Mutating a nanobody against a glutaredoxin family protein

The target is a glutaredoxin family protein from Micrococcaceae: MSDHVHVEVLTKPGCHLCAEALATTEAACAEFGLSYTETNIENDAALLTQFAEEIPVLRINGTVRDFWKFDPARLRRLLAEATGPSAGR

The starting nanobody, numbered sequentially along its chain: QVQLVESGGGLVQAGGSLRLSCAASGFTEPILKMAWYRQAPGKEREWVAAISWIGDETKYADSVKGRFTISRDNAKNTVYLQMNSLKPEDTAVYYCYVRSSLAYWGQGTQVTVSA

Every structure here is modelled, and every binding outcome is a prediction from those models, not a measurement.

The first variant carries L32->I in CDR1 with R99->K and S100->A in CDR3, and is predicted to fall far short of the starting design. Originally, L32 rests on the target strand at V64, R65 and F67, R99 forms a salt bridge with target E54, and S100 grazes V64. The substitutions look conservative, yet no reliable pose emerges, and none can be blamed individually.

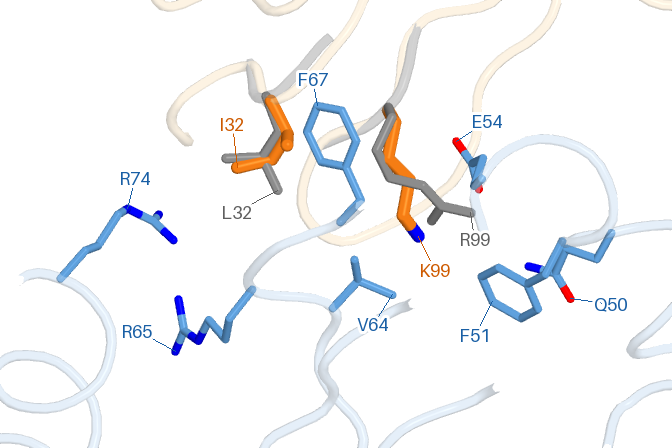
R99->K and L32->I overlaid on the earlier pose near target E54, V64 and F67, with old side chains gray, new ones orange and target residues blue. Dashes in these pictures mark polar contacts in a single prediction; the discussion ignores those that don't recur across predictions.

G55->T, in CDR2, pushes predicted binding upward. Neither residue steadily touches the target, and binder E57 loses its packing against target K69, so contacts do not explain the gain. Threonine may restrain a loop that glycine leaves flexible. This variant becomes the working design.

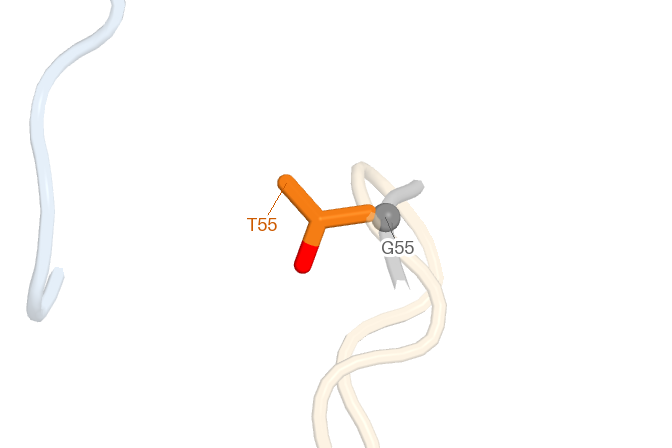
G55->T, with no target residue close enough to draw.

With S52->F, also in CDR2, the binder is expected to bind far more weakly than the working design. The small serine sits against target F67, whereas phenylalanine gives no dependable pose. There is probably no room for a second ring.

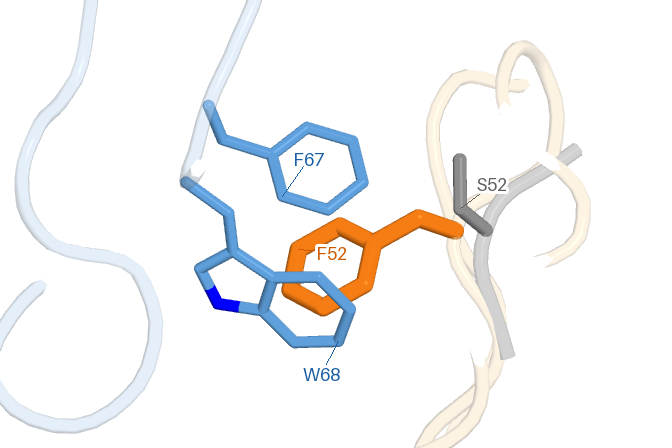
S52->F overlaid on the earlier pose beside target F67 and W68.

E57->Y, further along CDR2, severely impairs modelled binding. Glutamate forms a salt bridge with K69 in a target loop. Tyrosine instead lies against target L17, W68 and K69, while binder R99 gains contact with F67 and binder S52 loses it. The added packing apparently cannot replace the charge pair.

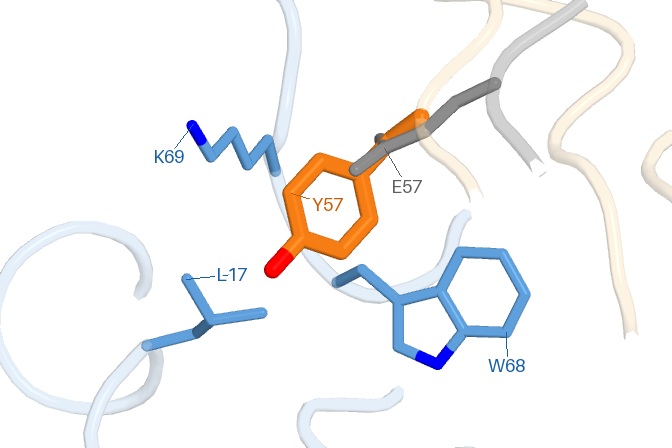
E57->Y with target L17, W68 and K69.

With L32->Y, predicted binding drops steeply. Leucine fits against target V64, R65 and F67, but with tyrosine the complex cannot be placed confidently. The larger, polar-tipped ring may fit this patch poorly.

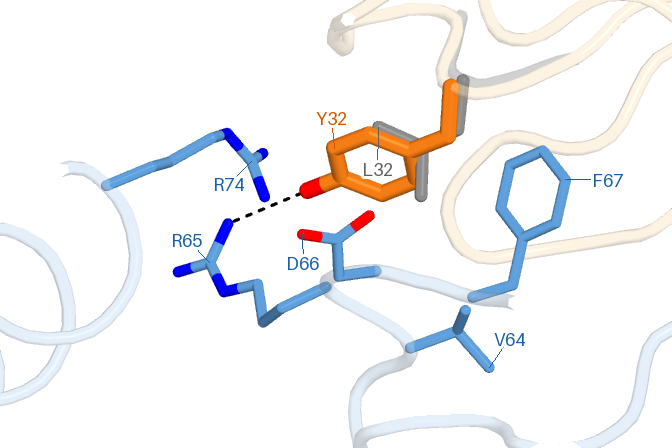
L32->Y near target V64, R65 and F67.

The variant carrying R99->N underperforms the working design by a wide predicted margin. Arginine lies along target F51, E54 and V64 and pairs with the charge of E54. Asparagine yields no trustworthy pose, plausibly because it has neither the reach nor the charge.

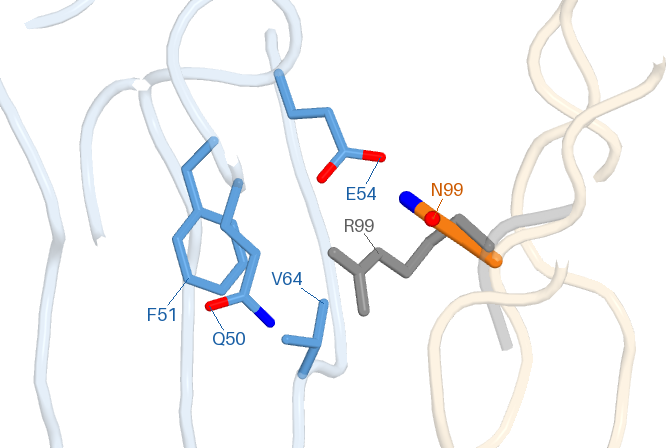
R99->N overlaid on the earlier pose near target F51, E54 and V64.

K59->S, in CDR2, sends computed binding sharply downward. Lysine leans on target W68, and serine leaves the pose uncertain. Lysine's long hydrocarbon stem can cover an aromatic ring, something serine is probably too short to do.

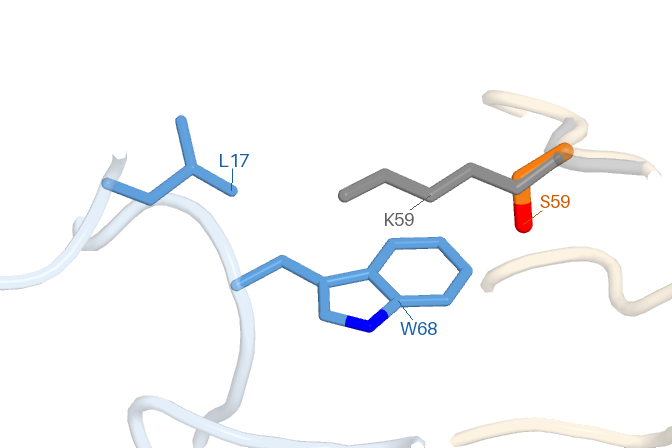
K59->S overlaid on the earlier pose near target L17 and W68.

Combining L32->V, R99->S and S101->D gives much weaker predicted binding. The nanobody adopts a different pose. V32 leaves the target strand and only brushes R74, while S99 hydrogen-bonds to R74 instead of pairing with E54. Binder position 101, once skimming target T63 and V64, now touches target R77 through packing and a backbone hydrogen bond. These new contacts evidently do not compensate, though the mutations cannot be judged separately.

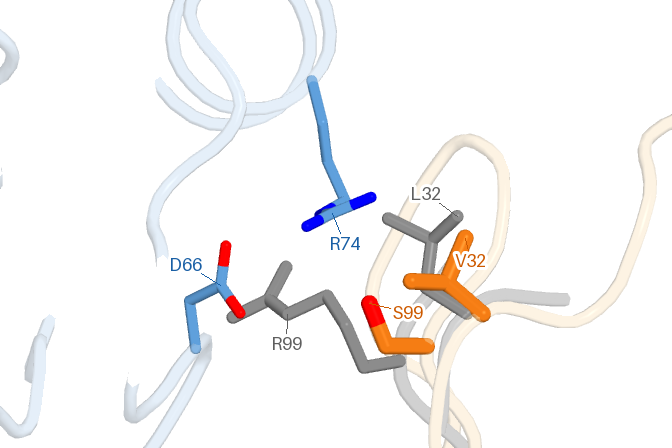
R99->S and L32->V near target D66 and R74, with the old binder overlaid on the new pose.

K33->H, in CDR1, improves modelled binding. Lysine forms a salt bridge with target E54 and touches F67 and W68. Histidine hydrogen-bonds to E54 and still packs against it and F67, but no longer W68. A compact polar ring may suit this spot between an acid and an aromatic, especially as binder R99 already offers E54 a positive charge. H33 joins T55 in the working design.

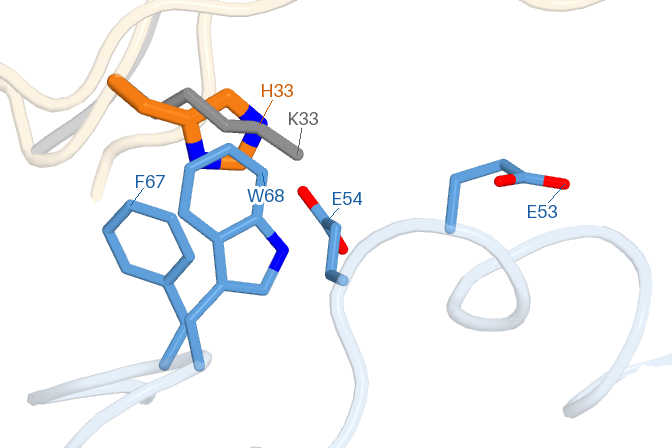
K33->H with target E54, F67 and W68.

With A103->K, in CDR3, predicted binding goes down a long way. Alanine has no lasting contact, while lysine hydrogen-bonds to the backbone of Q50 in a target helix. Elsewhere, binder H33 gains packing on W68 and R99 on F67, but binder S52, E57 and Y97 lose theirs on F67, W68 and E54, respectively. That rearrangement may cost more than the new bond supplies.

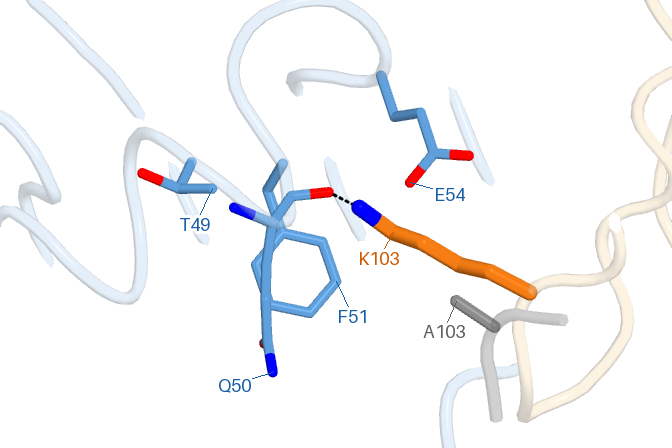
A103->K near target T49, Q50, F51 and E54.

The variant carrying H33->I, W53->S and E57->L is predicted to do far worse than the working design. I33 still touches target E54 and F67 but cannot make the hydrogen bond. L57 lies against target W68 and K69 without the salt bridge, and binder position 53 has no regular contact either way. Losing the two polar interactions is a likely explanation, but neither is isolated here.

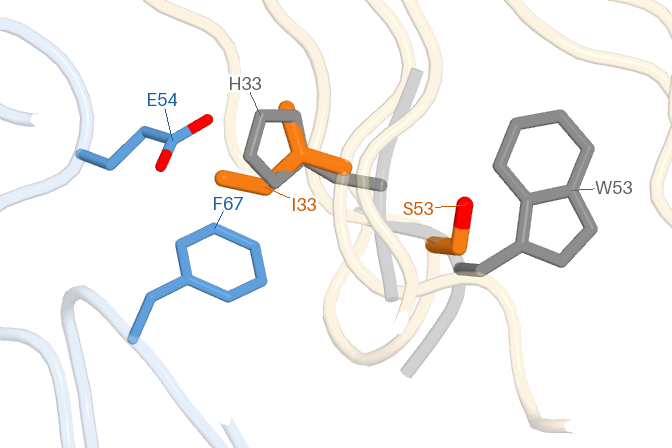
H33->I and W53->S, with target E54 and F67.

Y97->L, at the base of CDR3, pushes expected binding downward. Tyrosine both packs against and hydrogen-bonds to target E54, which leucine hardly reaches. Binder R99 picks up a hydrogen bond to the target's Q50 backbone, apparently too little to make up the loss in this setting.

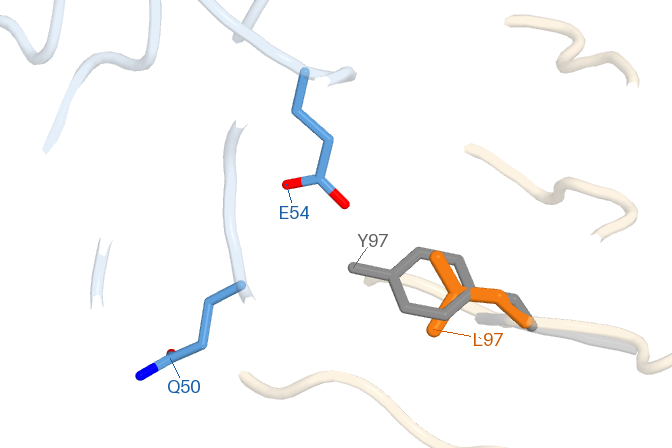
Y97->L near target Q50 and E54.

With L32->N, the binder is computed to bind far more weakly. Of leucine's target partners, asparagine keeps only F67. Binder H33 gains contact with W68, but S52 loses F67, and E57 loses both W68 and its salt bridge to K69. Together with the tyrosine result, this suggests that position 32 needs a nonpolar side chain of leucine's size.

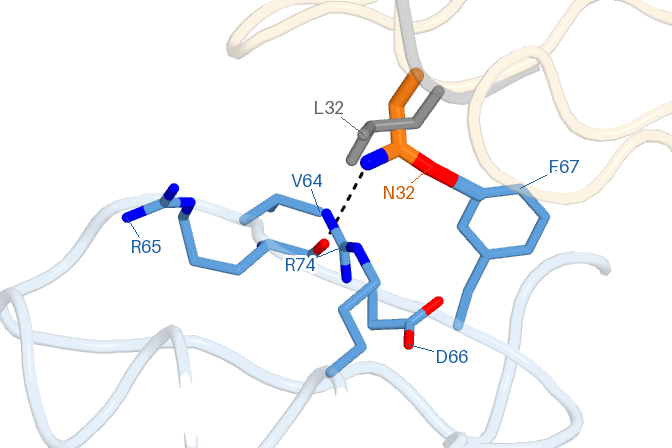
L32->N near target V64, R65 and F67.

I51->A, in CDR2, leaves predicted binding about where it is. Neither side chain makes sustained contact with the target, which fits the lack of effect. The working design keeps isoleucine.

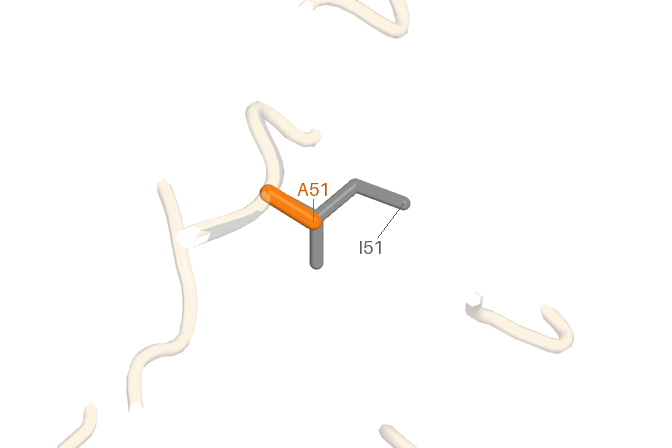
I51->A, with no target residue within drawing range.

With Y97->L, S100->L and A103->K together in CDR3, predicted binding goes up. L97 gives up the hydrogen bond to target E54, and L100 loses serine's faint touch on V64. K103 hydrogen-bonds to the target's Q50 backbone and also packs against that residue. Binder R99 stops packing on F51 and E54 but keeps its salt bridge.

Y97->L and A103->K each lower predicted binding alone, so these effects are not simply read off one mutation at a time. The loop may settle differently with all three, but contacts do not establish this, and S100->L is never tested alone. All three enter the working design.

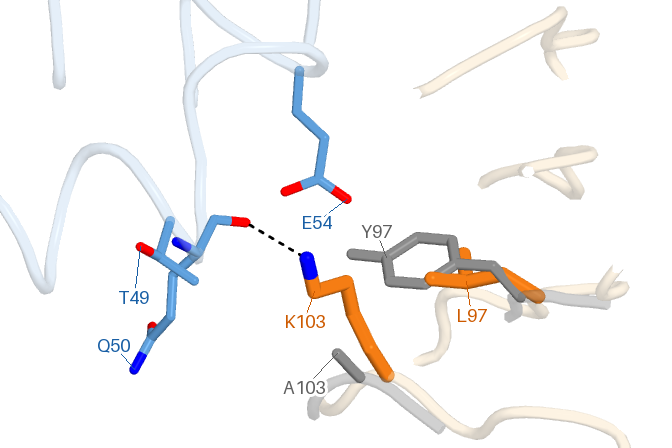
A103->K and Y97->L near target T49, Q50 and E54.

The variant carrying H33->R falls far below the working design in predicted binding. Arginine turns the hydrogen bond to target E54 into a salt bridge and adds contact with W68, much as the original lysine does. However, binder S52, R99 and K103 lose their packing on F67, V64 and Q50, respectively. Its bulk may unsettle the surrounding interface, so H33 stays.

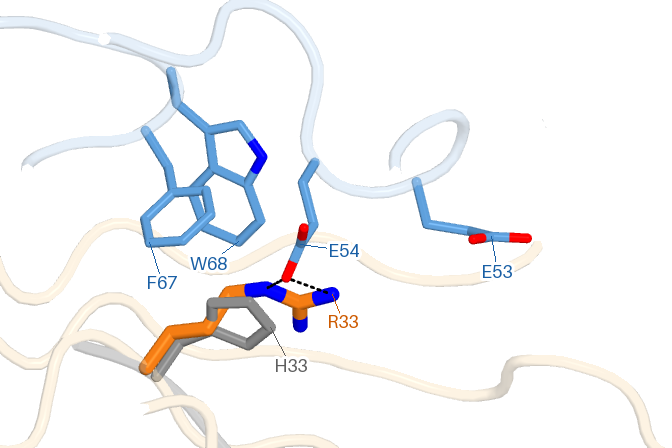
H33->R with target E54, F67 and W68.

The best design overall carries K33->H, G55->T, Y97->L, S100->L and A103->K. It has a confidently modelled interface and is predicted to bind far better than the start: QVQLVESGGGLVQAGGSLRLSCAASGFTEPILHMAWYRQAPGKEREWVAAISWITDETKYADSVKGRFTISRDNAKNTVYLQMNSLKPEDTAVYYCLVRLSLKYWGQGTQVTVSA

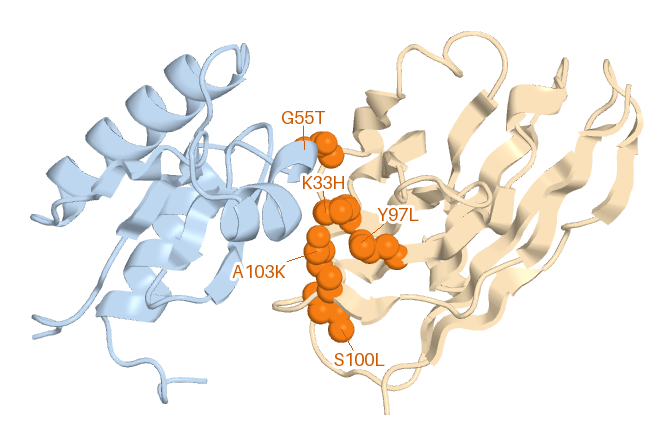
The final complex, with the target pale blue, the binder pale orange and side chains that differ from the start as orange spheres.

The predictions favor a binder that covers the target's V64 to W68 stretch while giving E54 polar partners. That means leucine at binder position 32 for the strand, histidine at 33 for E54 and F67, and arginine at 99 for the salt bridge to E54. In CDR2 they favor a small residue at 52, glutamate at 57 for target K69, a long side chain at 59 for W68, and threonine over glycine at 55. Binder W47, A50 and I54 touch target E53, W68 and R74, respectively, but are untested. Lysine at 103, reaching target Q50, is favored only alongside L97 and L100.

The models argue against extra bulk at 32, 33 or 52, shortening 59 or 99, and trading the charge pair at 57 for packing. A new contact is a poor bargain when it comes with the loss of established ones.